Student: The target is phosphoribosyl-ATP pyrophosphatase from Euryarchaeota: MILDELYDVLMDRKINPKEGSYTSKLLYHQKGVNKILEKLGEECVELILAVKDGKREEIVYETADLVYHLLVLLVKLDIKLEEIWKELERRRK

The starting nanobody, numbered sequentially, is: QVQLAESGGGLVQPGGSLRLSCSASGGYDSFKIMGWYRQAPGKQRELVASIRIRGSGKTNYADSVKGRFTISRDNVEKRVYLEMNNLKPEDTAVYYCNADTPIEGYWGQGTQVTVSS

A model of the two together, with the target as the first chain:
């Protein structure tokens, strides 16, 4: 539910870009999808650092931030979030 | 009600220094990144420097300012700063404070920096 809602907001930033919005800046960066891939790598490092620091609040924040960037990537590639849910359901069996 | 206020601009000779400050009233805890953009007459607004508000405080700089400018944050006072050293005429521009949440972007009104003999 919350991830589906977030996905829809991010899709709105693709369809109706807002100048200055971080999401729109990523989706329309002149480097294309490579900018989003760069950010995924950087945010993985932030999560690693948060875990090594042992600060629970920062771990939660960086985990949520990584999930956010994954959703931006899916929006960029026009992959529907339900495709991810179907794959996860398959793995639960 | 996010408001960004810049200060510290002015006229300076080449080789001189300025320190820009940006204060945020409201919304600071939701910012992912803050930074400075600049726009010279007839040119597009360009990123100068940015700093991650949470976590490591990772910085990013335009190639044209690396080694001369330093961005920093004060999360207690909810401010970011841009220390500008060895200023050059090509640094002349209106400098804008920017703050981004994932969803929304916010801008200050801008402060003029002029580097001239």
């Amino acid at each position: 539910m919350i991830l589906d809602e977030l996905y829809d907001v991010l899709m709105d930033r693709k369809i109706n870009p807002k100048e200055g919005s971080y999401t729109s800046k990523l989706l329309y960066h002149q480097k294309g999808v490579n900018k989003i891939l760069e950010k995924l790598g950087e945010e993985c490092v932030e999560l690693i650092l948060a875990v090594k620091d042992g600060k629970r609040e920062e771990i939660v924040y960086e985990t949520a931030d990584l999930v956010y960037h994954l959703l931006v990537l899916l929006v960029k590639l026009d992959i529907k979030l339900e495709e991810i849910w179907k794959e996860l359901e398959r793995r639960r069996k | 009600q996010v408001q960004l206020a810049e200060s510290g601009g002015g006229l300076v000779q080449p080789g001189g220094s300025l320190r820009l400050s940006c204060s945020a009233s409201g919304g600071y805890d939701s910012f992912k990144i803050m930074g400075w953009y600049r726009q010279a007459p007839g040119k597009q607004r360009e990123l100068v420097a940015s700093i991650r508000i949470r976590g490591s405080g990772k910085t990013n700089y335009a190639d044209s300012v690396k080694g001369r400018f330093t961005i920093s944050r004060d999360n207690v006072e909810k401010r970011v700063y841009l220390e500008m050293n060895n200023l050059k005429p090509e640094d002349t521009a209106v400098y804008y404070c920017n703050a981004d949440t994932p969803i929304e972007g916010y801008w200050g009104q801008g402060t003029q920096v002029t580097v001239s003999s």

Tutor: All structures and binding effects here are computed, and only experiments could confirm them.

Student: The first mutant combines p.Arg54Tyr, p.Asp100Pro and p.Glu104Asp. On the target, CDR2's Arg54 pairs with Glu58 and rests on Tyr61. In CDR3, Asp100 meets target Tyr22 and Lys25, and Glu104 pairs with Arg13 and Lys18. What happens?

Tutor: It is predicted to bind much worse than the starting design, with no reliable placement. Disturbing three salt-bridging residues together may be too much.

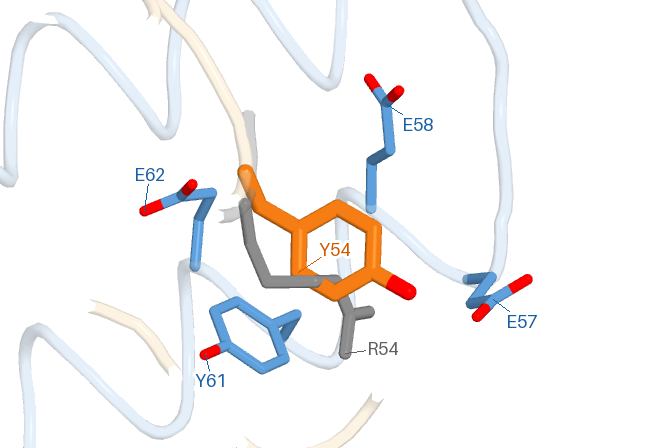
The p.Arg54Tyr change near Glu58 and Tyr61, with the old side chain gray, the new orange and target residues blue. In every panel, a dashed line is a polar contact in that particular model; the text counts only contacts that most of the models share.

Student: What about p.Ser56Asn, p.Ile103Thr and p.Gly105Asp? Ser56 hydrogen-bonds to target Glu46, Ile103 packs against target Val9, and Gly105 grazes target Gly20 and Ser21.

Tutor: These are expected to reduce affinity sharply, and no dependable pose emerges. Added polarity in CDR3 may be responsible, but no change is isolated.

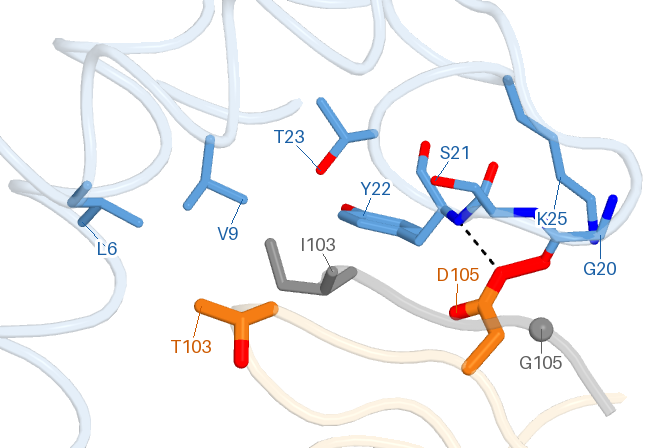
The p.Ile103Thr and p.Gly105Asp changes near target Val9, Gly20 and Ser21.

Student: And p.Phe31Lys, p.Asn98Gly and p.Asp100Asn? Phe31 in CDR1 brushes target Tyr61, while Asn98 and Asp100 both engage target Lys25.

Tutor: This mutant badly underperforms in silico. Its placement is uncertain, so weakened bonding to Lys25 is only a guess.

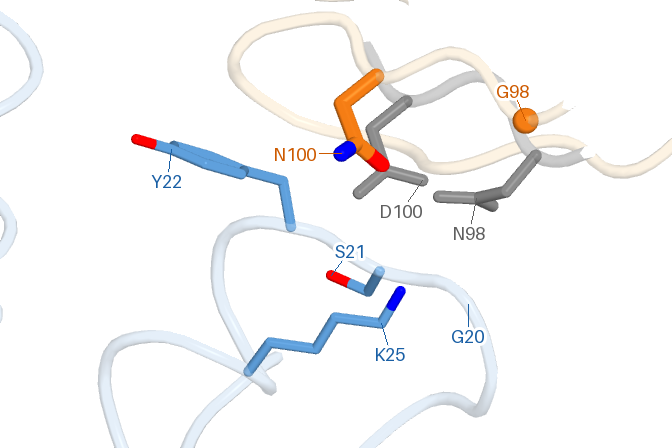
The p.Asp100Asn and p.Asn98Gly changes near target Tyr22 and Lys25.

Student: Take p.Pro102Val alone. The proline lies against target Tyr68, and its backbone hydrogen-bonds to target Thr23.

Tutor: It is predicted to bind worse, without a trustworthy pose. Proline's ring may help shape CDR3 for the starting arrangement.

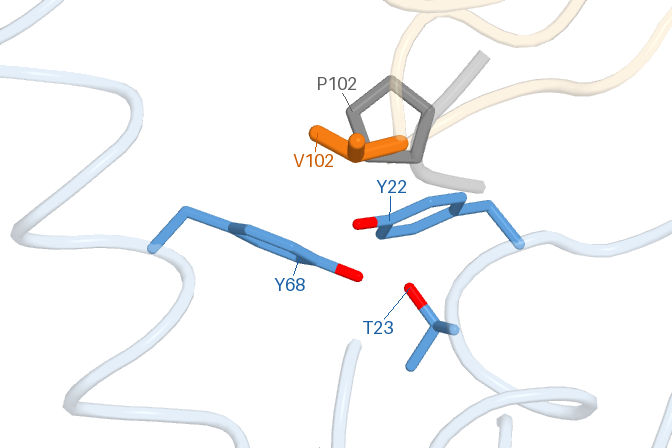
The p.Pro102Val change near target Thr23 and Tyr68.

Student: Suppose p.Pro102Val comes with p.Arg54Ile and p.Gly105Val, also replacing the partner of target Glu58 and the glycine beside target Gly20.

Tutor: The trio is expected to enhance affinity and becomes the incumbent. The binder shifts: Ile54 keeps target Tyr61, Val102 packs on target Tyr68 and bonds through its backbone to Arg13, and Val105 covers target Lys18, Gly20 and Ser21. New packing, including framework contacts, plausibly outweighs several lost salt bridges. Since Val102 alone underperforms, context matters, but no single change can take the credit.

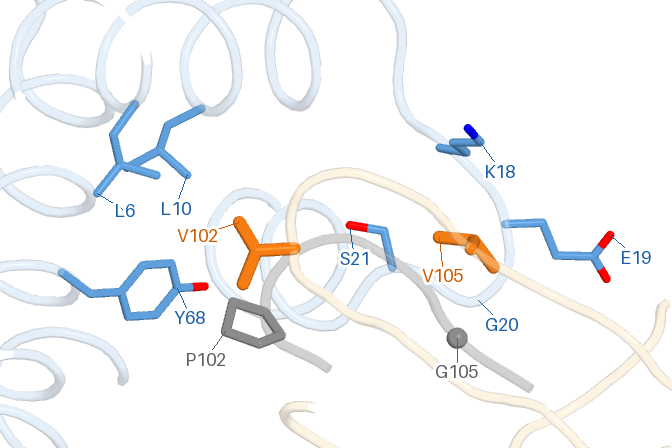
The p.Pro102Val and p.Gly105Val changes near target Tyr68, Lys18, Gly20 and Ser21.

Student: From that incumbent, how does p.Ile103Asp fare? Ile103 touches target Val9, with a backbone hydrogen bond to target Arg13.

Tutor: It underperforms in silico. The backbone bond survives but the Val9 packing goes, suggesting that nonpolar contact matters more here than a negative charge near arginine.

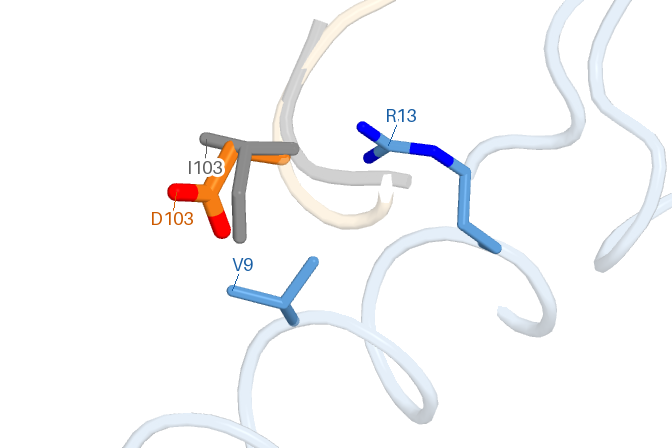
The p.Ile103Asp change beside target Val9 and Arg13.

Student: And p.Arg52Leu in CDR2? Arg52 pairs with target Glu43 and Asp65 and hydrogen-bonds to Tyr22, though it sits near the target's positive Lys39.

Tutor: The mutant is predicted to bind worse. Leucine makes no lasting contact, probably lacking the reach and charge for this acidic patch.

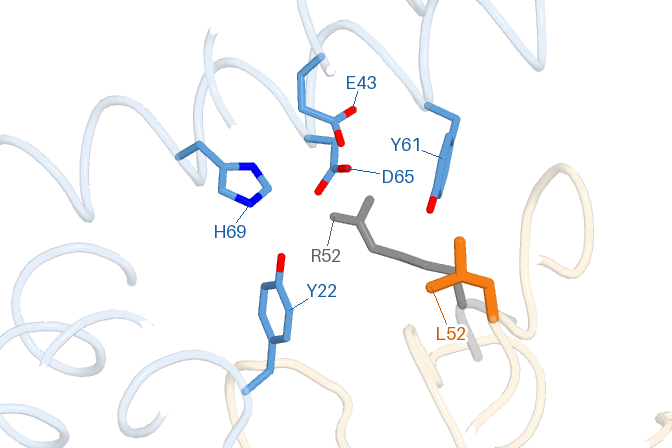
The p.Arg52Leu change near target Tyr22, Glu43 and Asp65.

Student: What of p.Ser56Gly, p.Val102Lys and p.Ile103Val? Ser56 now only skims target Glu46, while Val102 and Ile103 pack against target Tyr68 and Val9.

Tutor: They are expected to reduce affinity greatly, leaving no credible pose. Lysine in nonpolar surroundings is one suspect, though the other changes may contribute.

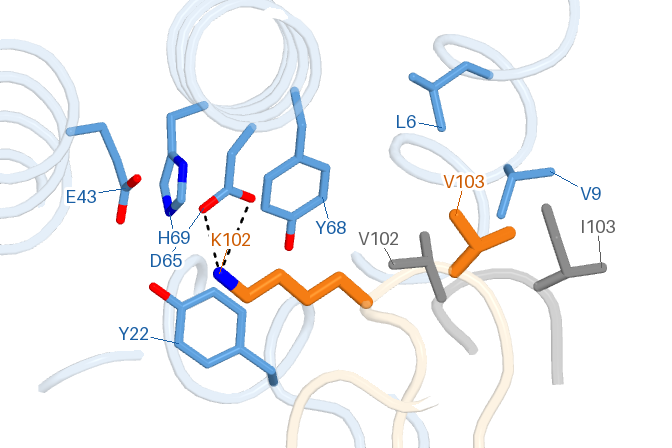
The p.Val102Lys and p.Ile103Val changes near target Leu6, Val9 and Tyr68.

Student: Consider p.Ile33Phe, p.Ile54Val and p.Lys58Leu. The isoleucines rest on target Tyr22 and Tyr61 respectively, and Lys58 pairs with target Glu42.

Tutor: This combination underperforms in silico. Both tyrosine contacts persist and binder Arg52 gains target Glu62, but Leu58 holds nothing steadily. Its lost salt bridge is a plausible cause.

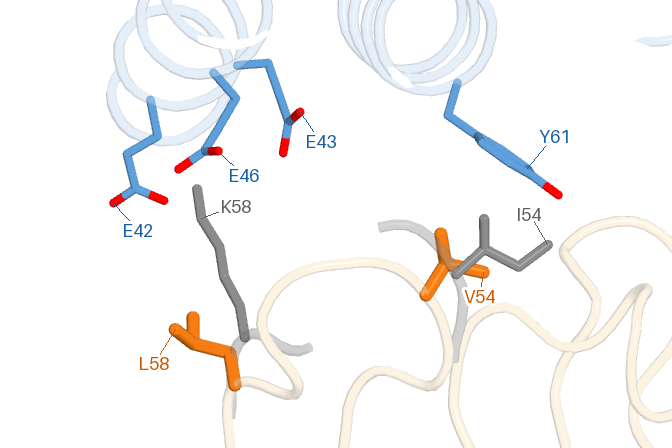
The p.Lys58Leu and p.Ile54Val changes near target Glu42 and Tyr61.

Student: How about p.Glu104Asn? In the incumbent, Glu104 only brushes target Arg13 and Lys18.

Tutor: It is predicted to bind about equally well, so the incumbent stays. Asparagine just grazes Arg13, and the charge seems dispensable in this pose.

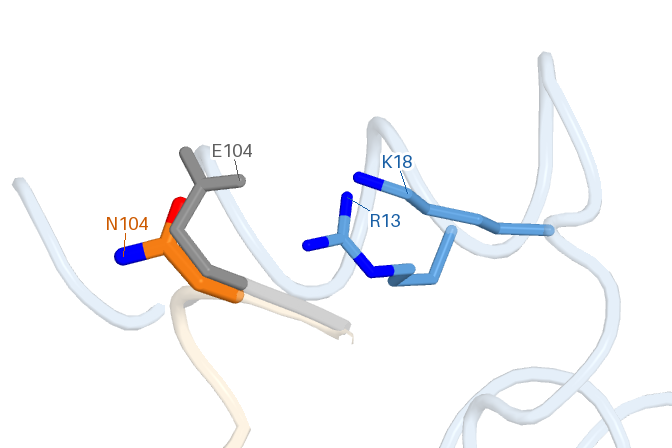
The p.Glu104Asn change near target Arg13 and Lys18.

Student: And p.Val105Asn, where valine lies along the target loop at Lys18, Gly20 and Ser21?

Tutor: That is expected to reduce affinity severely. Asparagine hydrogen-bonds to the Gly20 backbone but loses Ser21, and binder Asp100 loses its bond to the backbone of target Tyr22. One new bond apparently cannot replace valine's snug nonpolar fit.

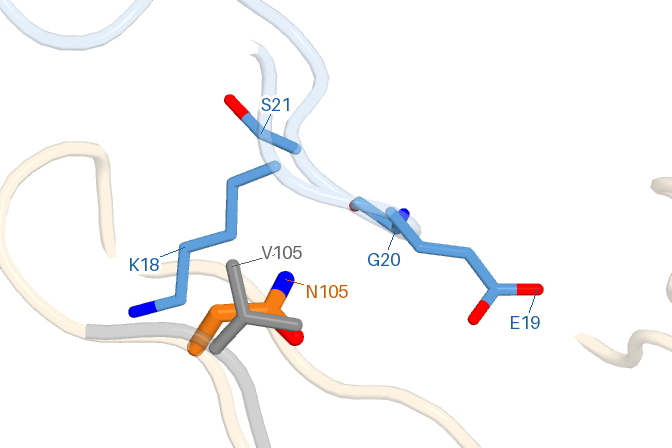
The p.Val105Asn change against target Lys18, Gly20 and Ser21.

Student: What does p.Val102Ile do to the contacts with target Tyr68 and Arg13?

Tutor: It performs about the same in silico and is not kept. Both contacts remain, so the site seems to tolerate an extra carbon without rewarding it.

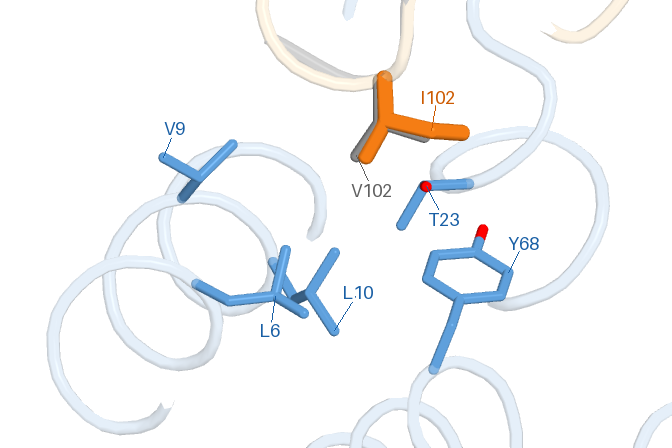
The p.Val102Ile change near target Leu6, Leu10 and Tyr68.

Student: Then p.Gly57Ser, at a CDR2 position with no consistent target contact?

Tutor: It is predicted to bind better and becomes the incumbent. Serine makes no steady contact either, although binder Arg52 gains a salt bridge to target Glu62. It might restrain the loop, but the contacts don't establish why it helps.

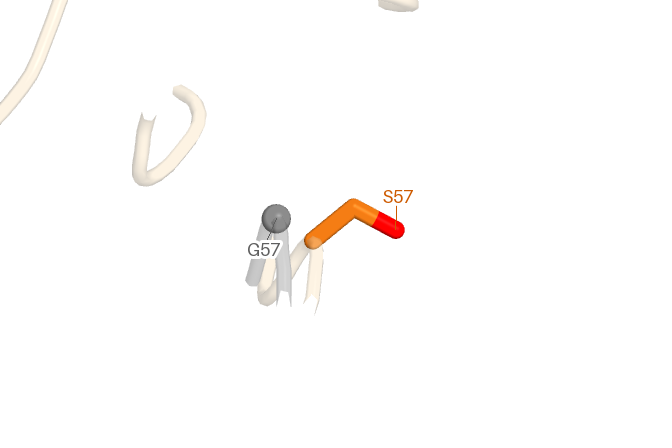
The p.Gly57Ser change, with no target residue close enough to draw.

Student: What about p.Val102Asn? Valine still packs on target Tyr68 and bonds through its backbone to target Arg13.

Tutor: This mutant heavily underperforms in silico. Asparagine keeps Tyr68 but loses Arg13. Binder Lys32 and Ile33 also lose target Tyr22, and Lys32 loses Tyr68. A polar amide may sit poorly here and unsettle neighboring CDR1.

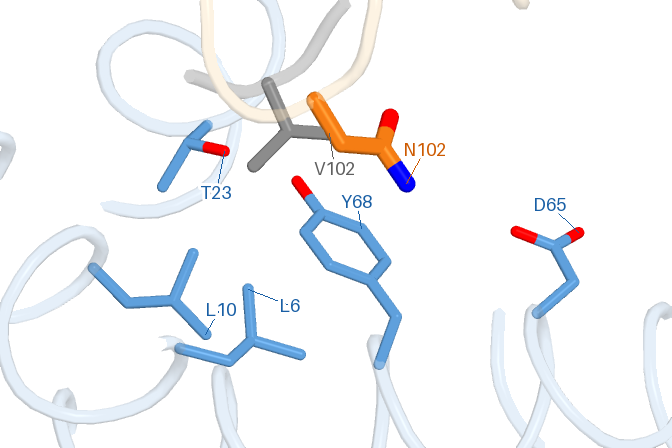
The p.Val102Asn change near target Leu6, Leu10 and Tyr68.

Student: And p.Arg52Asn, p.Ile54Ser and p.Asn98Asp? Arg52 bridges target Glu43, Glu62 and Asp65, Ile54 leans on target Tyr61, and Asn98 skims target Gly20.

Tutor: Together they are expected to reduce affinity. Ser54 keeps Tyr61 and adds a backbone hydrogen bond to it, Asp98 still skims Gly20, and Asn52 merely brushes Tyr61. Losing arginine's salt bridges is the likeliest cost.

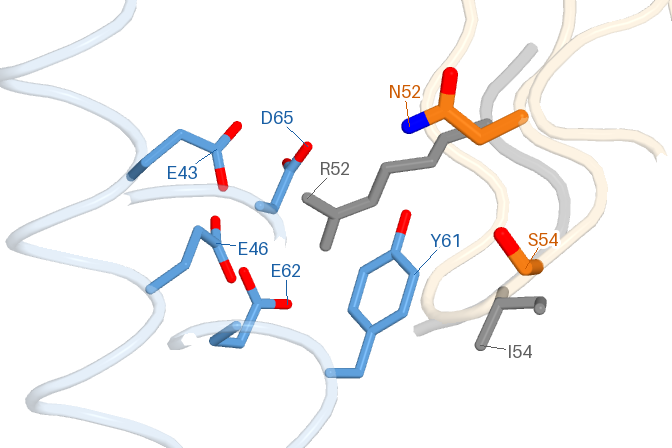
The p.Arg52Asn and p.Ile54Ser changes near target Glu43, Tyr61, Glu62 and Asp65.

Student: How does p.Lys32Tyr fare? This CDR1 lysine packs against target Tyr22 and Tyr68 and pairs with target Asp65.

Tutor: It outperforms the incumbent in silico and replaces it. Tyrosine packs against Tyr22 and Asp65 and hydrogen-bonds to the latter, while binder Asn98 gains a bond to the backbone of target Gly20. A ring with a hydroxyl seems to suit this partly aromatic, partly acidic site, despite lost binder-to-target links from Arg52 to Glu62, Lys58 to Glu42 and Val102 to Arg13.

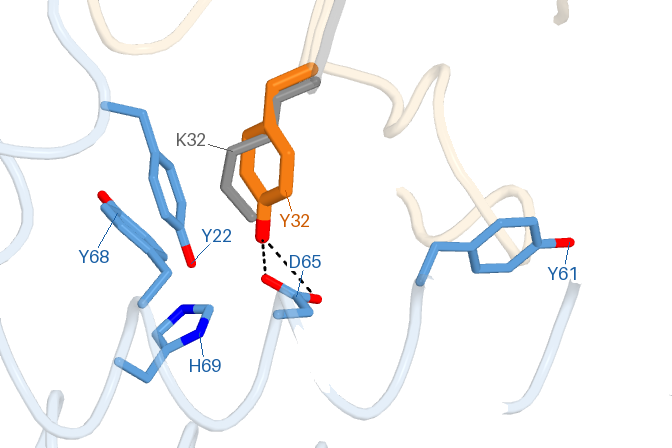
The p.Lys32Tyr change near target Tyr22, Asp65 and Tyr68.

Student: And p.Arg52Asn by itself? Arg52 still pairs with target Glu43 and Asp65, near Lys39.

Tutor: It is predicted to bind worse. Asparagine finds no stable contact, so polarity alone seems unable to replace a long, positive side chain.

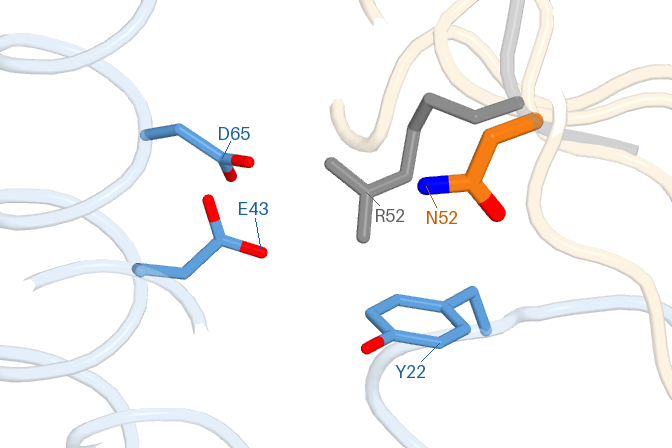
The p.Arg52Asn change near target Tyr22, Glu43 and Asp65.

Student: Which design comes out best?

Tutor: The one carrying p.Lys32Tyr, p.Arg54Ile, p.Gly57Ser, p.Pro102Val and p.Gly105Val. It is predicted to bind far better than the start, though its modelled interface is only moderately certain. Its sequence is: QVQLAESGGGLVQPGGSLRLSCSASGGYDSFYIMGWYRQAPGKQRELVASIRIIGSSKTNYADSVKGRFTISRDNVEKRVYLEMNNLKPEDTAVYYCNADTVIEVYWGQGTQVTVSS

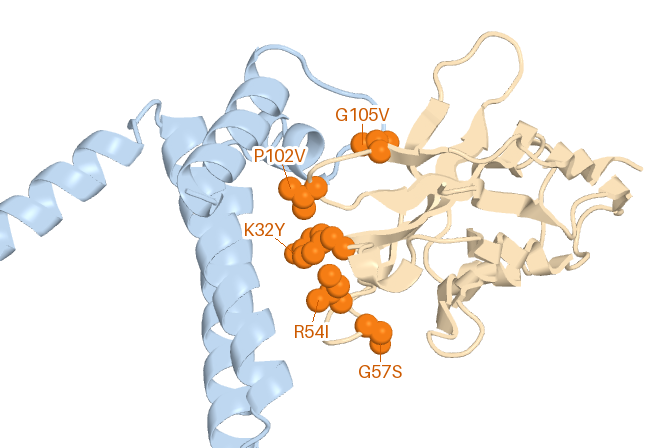
The final complex, with the target pale blue, the binder pale orange and the changed side chains as orange spheres.

Student: So what does this target want from a binder?

Tutor: The predictions favor branched nonpolar side chains in CDR3: valine or isoleucine at 102 against target Tyr68, isoleucine at 103 against Val9, and valine at 105 along the Lys18 to Ser21 loop. They also favor Tyr32 against target Tyr22 and Asp65, and Arg52 reaching target Glu43 and Asp65. Ser57 is preferred to glycine for unclear reasons, while position 104 tolerates losing its charge.

Less directly, they support keeping Ile54 on target Tyr61 and Lys58 near the target's glutamates. They argue against asparagine at 102 or 105, aspartate at 103, and uncharged replacements for Arg52.